Interviewer: How does a binder grip a surface of strands and loops where aromatic rings, which favor burial, lie among polar groups that need water or a hydrogen-bond partner? That is the problem posed by a DUF4178 domain-containing protein from Bacteria division TA06.

The target sequence is: MTRLILSLVEPDTLWANYWFGSALPDTYPIEHAWLYEQEMFLRDTIDVPEGYAAYGTYIRISEGPGTYGLELYYAGAFLGRDTIEVGGWMLPSLELPVR

The starting binder, a nanobody of 118 residues, is: QVQLQESGGGLVQAGGSLRLSCAASGTTISTLMVGWYRQAPGKERELVAGIFVFGSTEYADSVKSRFTISRDNAKNTVYLQMNSLKPEDTAVYYCAALDVLRGNTYYWGQGTQVTVSS

The predicted pose of the binder on its target:
């Protein structure tokens, strides 16, 4: 089972970290599907090396305030998902435009 | 060179407690995603508890409420407090760390044996 968490890192970065249930027996191409308001806006496939039991990546906040998500897949199989709300009040050193 | 060294394992009776330590050298533990894993004979190495860089924690269902992961940045060490130990907790315990900021480099410790007798 994959355990994924999203974190907001000041001022404009979403950090994704996840654990696999055990060390990978081989290199796994993991698909990262980033969502804004439930619609995919970025897709990337990253080879997670054999022997790893965790991995991470990050993106810059590009779509403004709203609900961001990440879904993980391996060979079409869903591994996990998390979402995070990004608002102007959630970015302590940044005032985001309304709309 | 980054190294992780586990300590604190041993033999304990069921119901007892142990605290495992994972001391890091060659890097700063506060910027790492750190997990404790265990492997019993004939089984895969499974995640027991993890602490994310920013302090969120995760636990396997089998250890929730009994185990607590924590980090002491001043000592560059991550701990696993294990209470109410059961014979099925018997395993070699490993700490592992992911450094996302340094190219997702992944480090394993050498392991420490925990044996819980009935």
């Amino acid at each position: 089972m994959t355990r994924l968490i999203l974190s907001l890192v000041e001022p404009d970065t979403l950090w994704a970290n996840y654990w696999f249930g055990s060390a990978l027996p081989d290199t796994y191409p993991i698909e990262h599907a980033w969502l804004y308001e439930q619609e995919m806006f970025l897709r990337d496939t990253i080879d997670v090396p054999e022997g790893y039991a965790a991995y991470g990546t990050y993106i810059r906040i590009s779509e403004g305030p709203g609900t961001y998500g990440l879904e993980l897949y391996y060979a079409g199989a869903f591994l996990g998902r998390d979402t995070i709300e990004v608002g102007g009040w959630m970015l302590p050193s940044l005032e985001l435009p309304v709309r | 060179q980054v190294q992780l060294q586990e300590s604190g394992g041993g033999l304990v009776q069921a119901g007892g407690s142990l605290r495992l330590s994972c001391a890091a050298s060659g890097t700063t533990i506060s910027t790492l995603m750190v997990g404790w894993y265990r492997q019993a004979p004939g089984k895969e190495r499974e995640l027991v508890a993890g602490i994310f860089v920013f302090g969120s924690t995760e636990y396997a269902d089998s250890v929730k409420s009994r185990f607590t992961i924590s980090r002491d940045n001043a000592k560059n060490t991550v701990y696993l407090q294990m209470n109410s130990l059961k014979p099925e907790d018997t395993a070699v315990y490993y700490c592992a760390a992911l450094d996302v900021l340094r190219g997702n480099t992944y480090y394993w410790g050498q392991g420490t044996q925990v044996t819980v007798s009935s």

Designer: The structures and the direction of each binding change are computed predictions, unconfirmed by measurement. Numbering runs sequentially along each chain, without an antibody scheme. Each variant is built on the current lead and compared with it, beginning with the starting design.

Interviewer: What does Leu98Asn do in the binder's CDR3 loop?

Designer: It is predicted to bind worse. A hydrocarbon side chain becomes a polar amide of similar size, but neither design has a reliable placement on the target, so I cannot point to a lost contact.

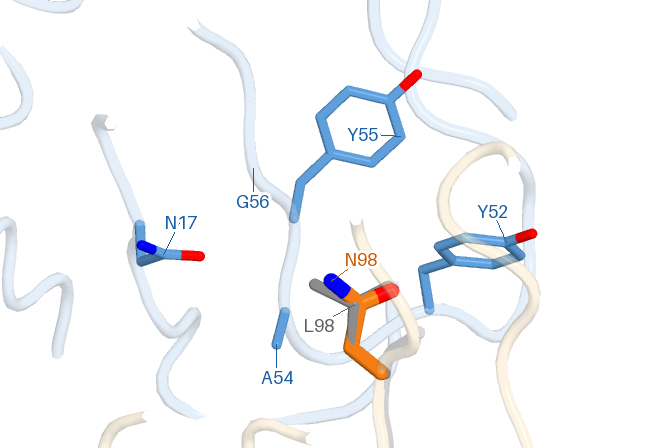
Leu98Asn, with the old side chain in gray, the new one in orange, and target Asn17, Tyr52, Ala54, Tyr55 and Gly56 in blue. Each close-up shows one of several predicted models, with close polar atoms joined by dashes; only those that persist from model to model count as bonds in the text.

Interviewer: And Phe54Met, in CDR2?

Designer: Worse binding is predicted here too. Methionine stays hydrophobic but trades a flat ring for a flexible chain. Shape may matter, although both complexes are too uncertain to show how.

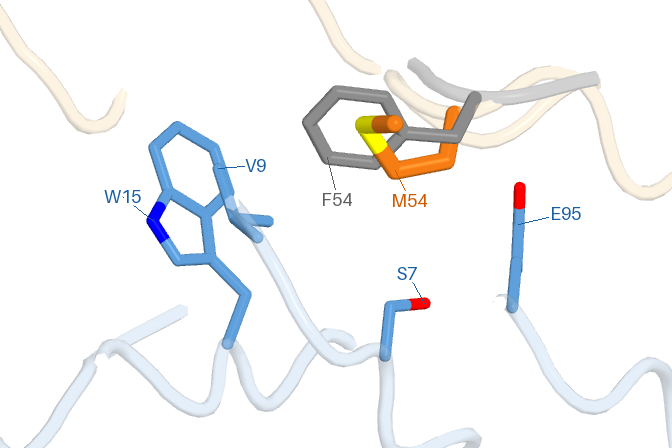
Phe54Met with target Ser7, Val9, Trp15 and Glu95.

Interviewer: What about Met33Ile, in CDR1?

Designer: That variant is also predicted to bind worse. Isoleucine branches next to the backbone and is less adaptable than methionine, but there is no dependable structure against which to check that explanation.

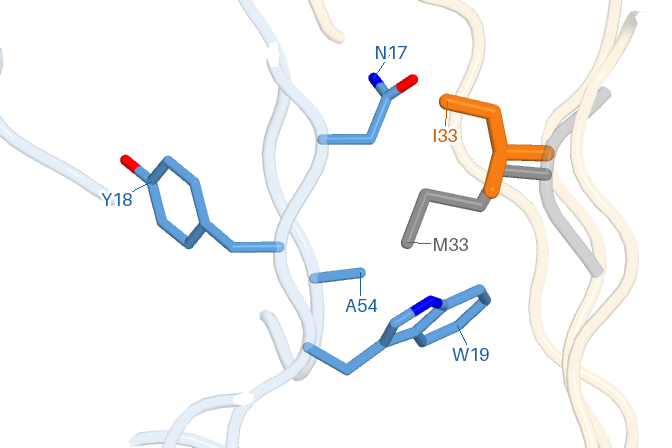
Met33Ile with target Asn17, Tyr18, Trp19 and Ala54.

Interviewer: How does Gly50Lys+Tyr106Lys fare?

Designer: The pair is predicted to bind worse. It puts a long, positively charged side chain into both CDR2 and CDR3. The binding geometry remains unresolved, and this variant cannot separate the two effects.

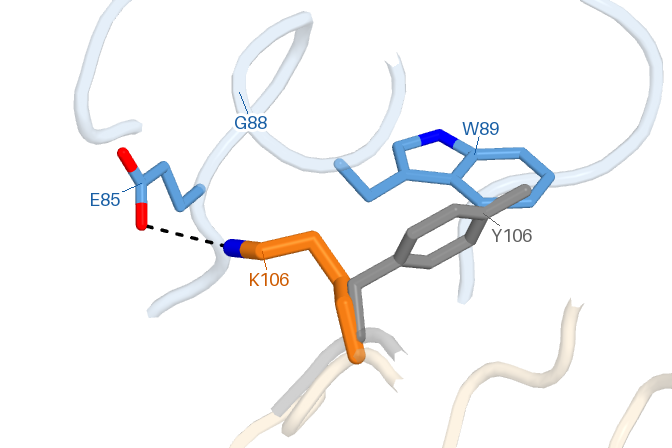
Tyr106Lys, with the old binder laid onto the new pose, and target Glu85, Gly88 and Trp89.

Interviewer: What happens with Leu98Val?

Designer: The prediction is worse binding, again without a trustworthy pose. Valine is hydrophobic but shorter than leucine. Taken with the asparagine result, that suggests binder position 98 needs both reach and nonpolar character.

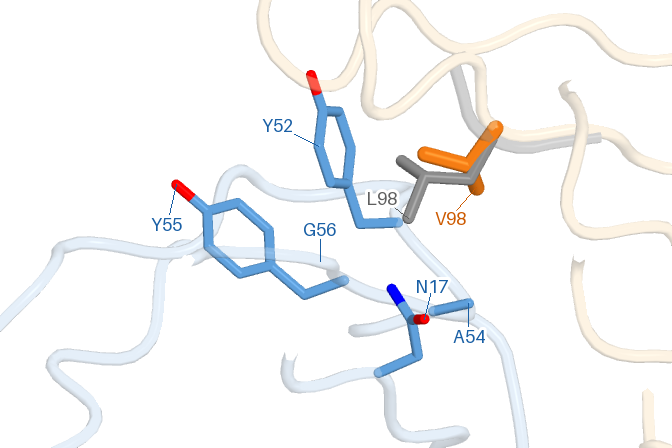
Leu98Val with target Asn17, Tyr52, Ala54, Tyr55 and Gly56.

Interviewer: And Tyr106Lys by itself?

Designer: It is predicted to bind worse, so the starting design remains the current lead. Losing the ring or gaining a charge could be responsible; there are no reliable contacts to decide between them.

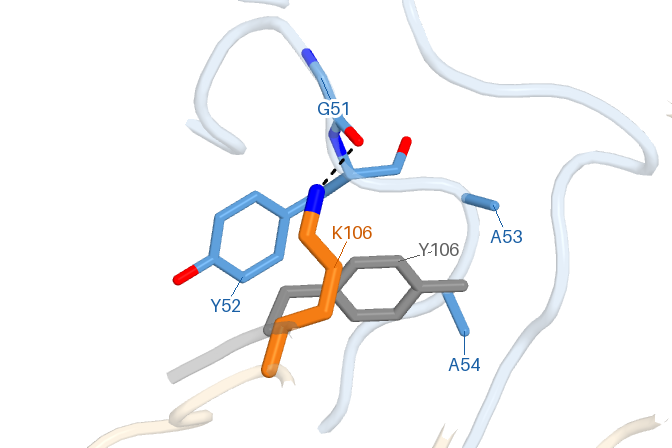
Tyr106Lys with target Gly51, Tyr52, Ala53 and Ala54.

Interviewer: What comes of Glu58Asp+Tyr59Lys, in CDR2?

Designer: This variant is predicted to bind better and becomes the current lead, carrying both mutations forward. The binder now has a well-defined position. Its Asp58 rests against target Arg3 and Trp19 and forms a salt bridge with Arg3, while its Lys59 makes no lasting target contact. Aspartate holds the same charge as glutamate on a shorter arm, which may suit the distance to the arginine. Still, the mutations arrive together, so neither can take sole credit.

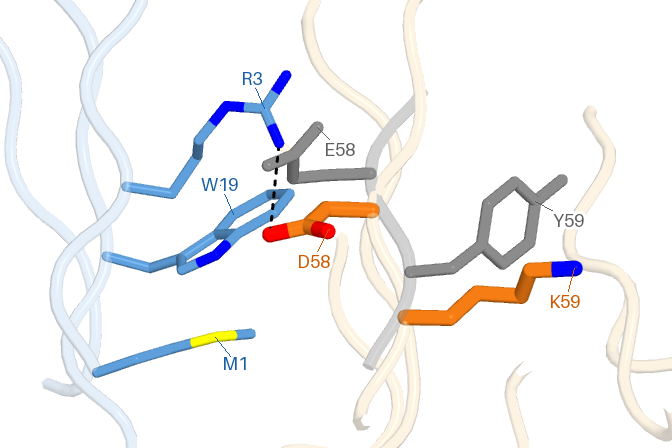
Glu58Asp+Tyr59Lys with target Met1, Arg3 and Trp19.

Interviewer: What does Tyr106Phe do?

Designer: Better binding is predicted, and the mutation joins the current lead. With or without its hydroxyl, the ring lies against target Tyr52, Ala53 and Ala54. The differences appear elsewhere: the binder's framework Tyr37 gains contact with target Trp19 and a hydrogen bond to the backbone of target Phe20, while binder Val100 leaves target Tyr58. My inference is that removing the hydroxyl lets the binder settle differently against the surface.

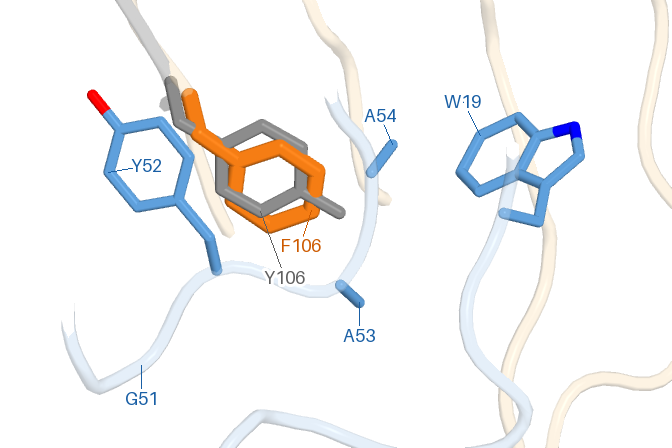
Tyr106Phe with target Trp19, Gly51, Tyr52, Ala53 and Ala54.

Interviewer: And Val53Leu, in CDR2?

Designer: It is predicted to bind far better, so the current lead now includes Leu53. Valine only grazes target Asn17. Leucine reaches further, fitting against target Trp15 and Asn17, and its backbone hydrogen-bonds to Asn17. Binder Lys59 also gains a hydrogen bond from its backbone to target Arg3, and binder Leu98 meets target Tyr52, although binder Asn104 loses its packing against target Gly56. The extra carbon plausibly fills a gap beside the tryptophan and helps align the loop for hydrogen bonding.

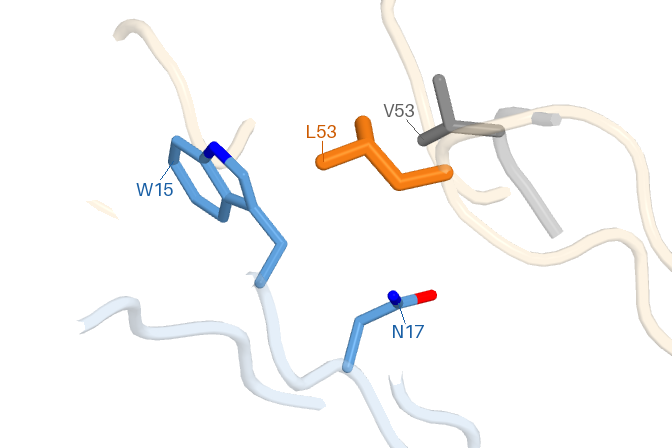
Val53Leu with target Trp15 and Asn17.

Interviewer: How about Phe54Met+Phe106Ile?

Designer: That combination is predicted to bind far worse. In the current lead, Phe54 covers target Ser7, Val9 and Trp15, and binder Phe106 covers target Tyr52, Ala53 and Ala54. With both rings gone, the binder can no longer be placed reliably. Hydrophobicity alone seems insufficient, though I cannot divide the loss between the two mutations.

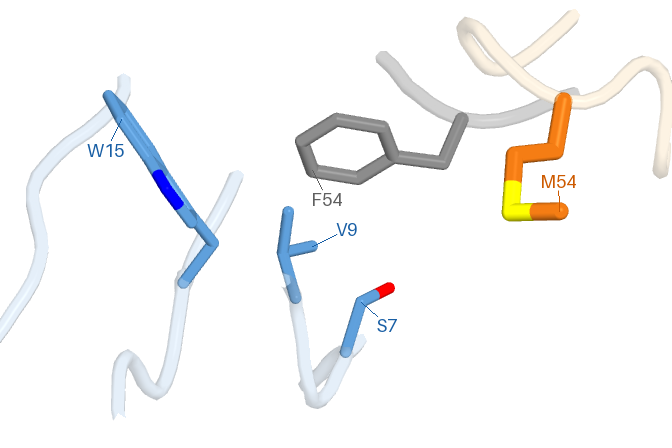
Phe54Met, with the variant laid onto the earlier design's pose, and target Ser7, Val9 and Trp15.

Interviewer: What is the effect of Ser56Thr, in CDR2?

Designer: Predicted binding is about the same, and the current lead keeps serine. Serine just brushes target Ile5, whereas threonine, with its added methyl, sits against it. A closer contact need not bring an advantage.

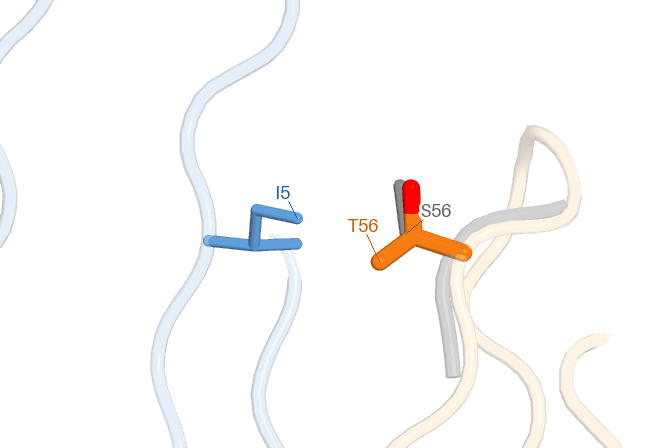
Ser56Thr with target Ile5.

Interviewer: And Gly50Ile?

Designer: It is predicted to bind about as well as the current lead and is not kept. Glycine hardly reaches target Trp19, while isoleucine contacts both that ring and target Arg3. Binder Ala96 and Phe106 also gain contact with the tryptophan, but binder Leu47 loses it, and binder Met33 loses target Ala54. The gains and losses may simply cancel.

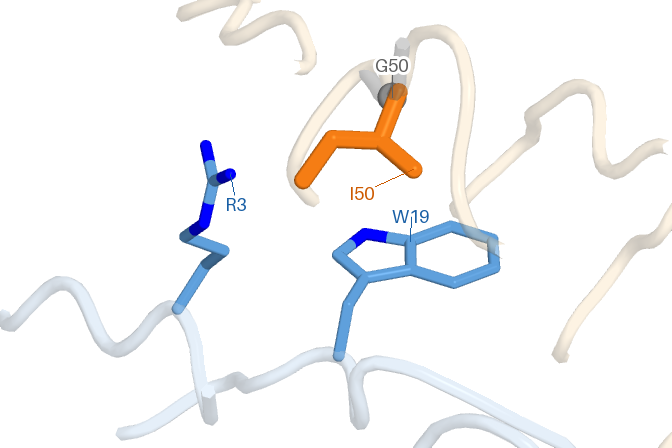
Gly50Ile with target Arg3 and Trp19.

Interviewer: What happens with Phe54Ser?

Designer: Far worse binding is predicted. Where phenylalanine spans target Ser7, Val9 and Trp15, serine keeps only a marginal contact with Ser7. Next door, binder Leu53 loses both its packing against target Trp15 and its backbone hydrogen bond to target Asn17. The ring therefore appears to support its neighbor as well as cover its own patch, and a need for that ring would fit the methionine results too.

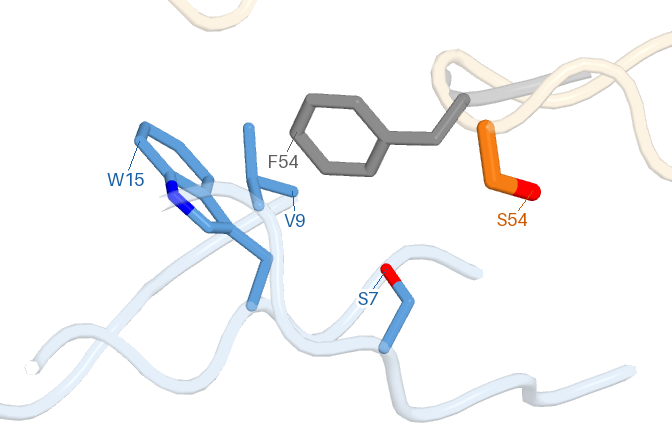
Phe54Ser with target Ser7, Val9 and Trp15.

Interviewer: What about Ser56Thr+Thr105Val?

Designer: The prediction is essentially unchanged, so neither mutation is adopted. Binder Thr56 again meets target Ile5. In CDR3, position 105 only skims target Tyr52 as either threonine or valine, which may be why exchanging a hydroxyl for a methyl matters so little.

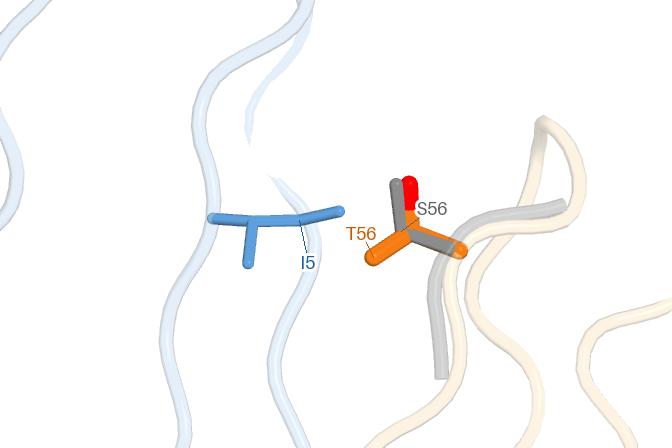
Ser56Thr with target Ile5.

Interviewer: And Leu101Arg+Thr105Val, both in CDR3?

Designer: This variant is predicted to bind much like the current lead, which stays. Binder Leu101 has only a glancing contact with target Trp15, and arginine finds no consistent partner. Binder Val105 remains at the fringe of target Tyr52. The new charge is probably tolerated because it can stay in water.

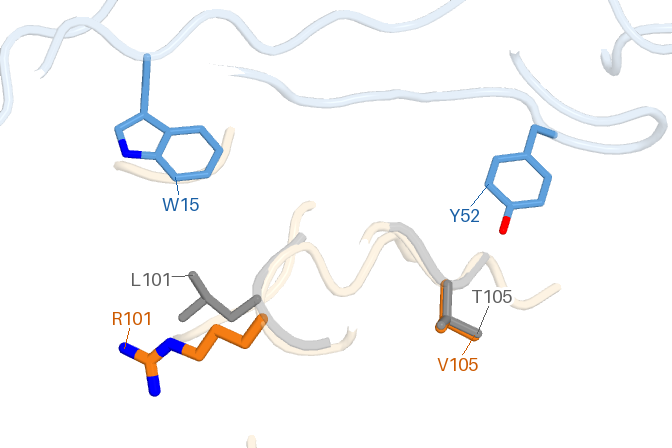
Leu101Arg+Thr105Val with target Trp15 and Tyr52.

Interviewer: How does Gly50Glu fare?

Designer: It is predicted to bind far worse. Glycine sits at the edge of target Trp19, and with glutamate the complex loses its defined arrangement. Since isoleucine is tolerated, size alone is an unlikely cause. I suspect the cost of burying a charge beside the tryptophan, even with target Arg3 nearby. The earlier lysine result is compatible with that, though it involves a second mutation.

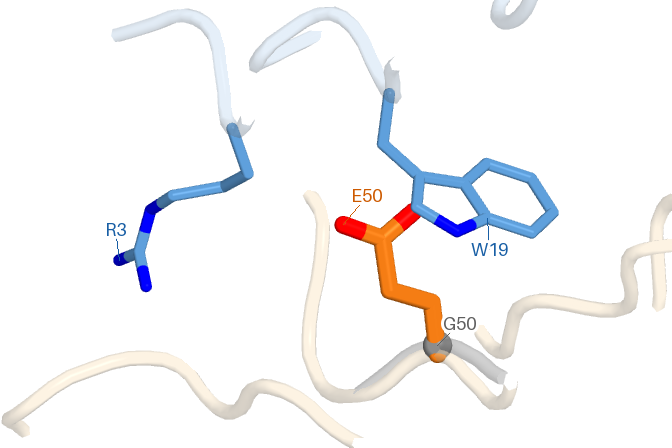
Gly50Glu, with the variant laid onto the earlier design's pose, and target Arg3 and Trp19.

Interviewer: What does Phe106Tyr do in this background?

Designer: Restoring tyrosine gives a variant predicted to bind far worse. The ring still lies on target Tyr52, Ala53 and Ala54, and the residue even adds a backbone hydrogen bond to Tyr52. However, binder Tyr37 loses its hydrogen bond to the target Phe20 backbone and its contact with target Ser22, and binder Leu53 loses its backbone bond to target Asn17. The bond to Phe20 thus appears when the hydroxyl goes and disappears when it returns, suggesting that accommodating the hydroxyl shifts the wider interface.

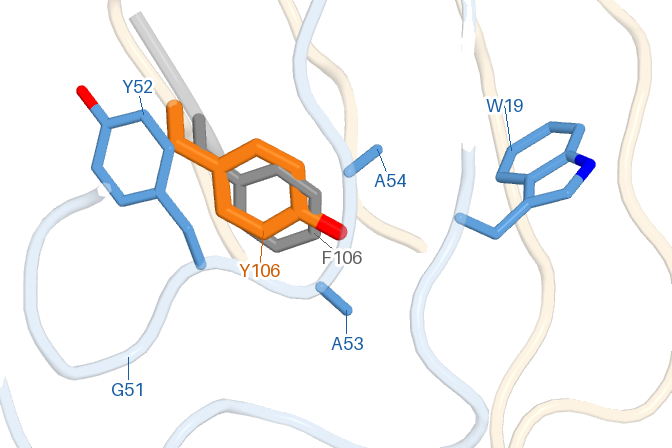
Phe106Tyr with target Trp19, Gly51, Tyr52, Ala53 and Ala54.

Interviewer: And Gly35Leu+Phe52Tyr?

Designer: The prediction is far worse binding, with no dependable pose. In the current lead, Gly35 of CDR1 lightly touches target Trp19, and Phe52 of CDR2 nestles among target Arg3, Ile5, Asn17 and Trp19. Leucine could crowd the tryptophan, or the new hydroxyl could be buried without a partner. Neither mutation appears alone, so the cause stays open.

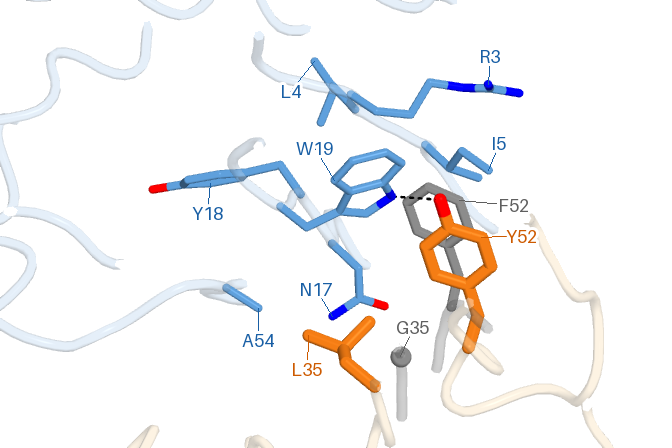
Gly35Leu+Phe52Tyr with target Arg3, Leu4, Ile5, Asn17, Tyr18, Trp19 and Ala54.

Interviewer: Which design comes out best overall?

Designer: The one carrying Val53Leu+Glu58Asp+Tyr59Lys+Tyr106Phe. It is predicted to bind far better than the start, and its interface is modelled with confidence.

Its sequence is: QVQLQESGGGLVQAGGSLRLSCAASGTTISTLMVGWYRQAPGKERELVAGIFLFGSTDKADSVKSRFTISRDNAKNTVYLQMNSLKPEDTAVYYCAALDVLRGNTFYWGQGTQVTVSS

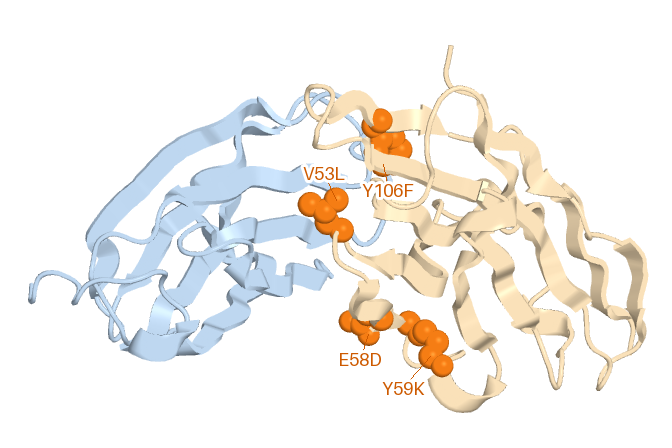
The whole final complex, with the target in pale blue, the binder in pale orange, and side chains that differ from the start as orange spheres.

Interviewer: So what does this target want from a binder?

Designer: The predictions favor broad hydrophobic coverage, secured by hydrogen bonds that often involve backbone. In CDR2, that means Phe52 against target Ile5 and Trp19, leucine at 53 to reach target Trp15 and Asn17, and an aromatic ring at 54 over target Ser7, Val9 and Trp15. Binder Asp58 and Lys59, favored as a pair, hold target Arg3 through a salt bridge and a backbone hydrogen bond.

In CDR3, they favor leucine at 98 and a ring without a hydroxyl at 106, together covering target Tyr52 through Tyr55. Binder Val100 and Asn104 extend the contact to target Gly56, and Met33 of CDR1 lies across target Asn17 through Trp19. The framework also contributes in the model, with Tyr37, Leu47 and Trp108 packing against the target and hydrogen-bonding to its backbone, although no variant tests them.

The predictions argue against removing the rings at binder positions 54 and 106, restoring the hydroxyl at 106, placing a charge at 50, or combining Gly35Leu+Phe52Tyr. Binder positions 56, 101 and 105 tolerate the changes tried without predicted gain. Overall, they favor a new contact when it also preserves the packing and hydrogen bonds around target Trp15, Asn17 and Trp19.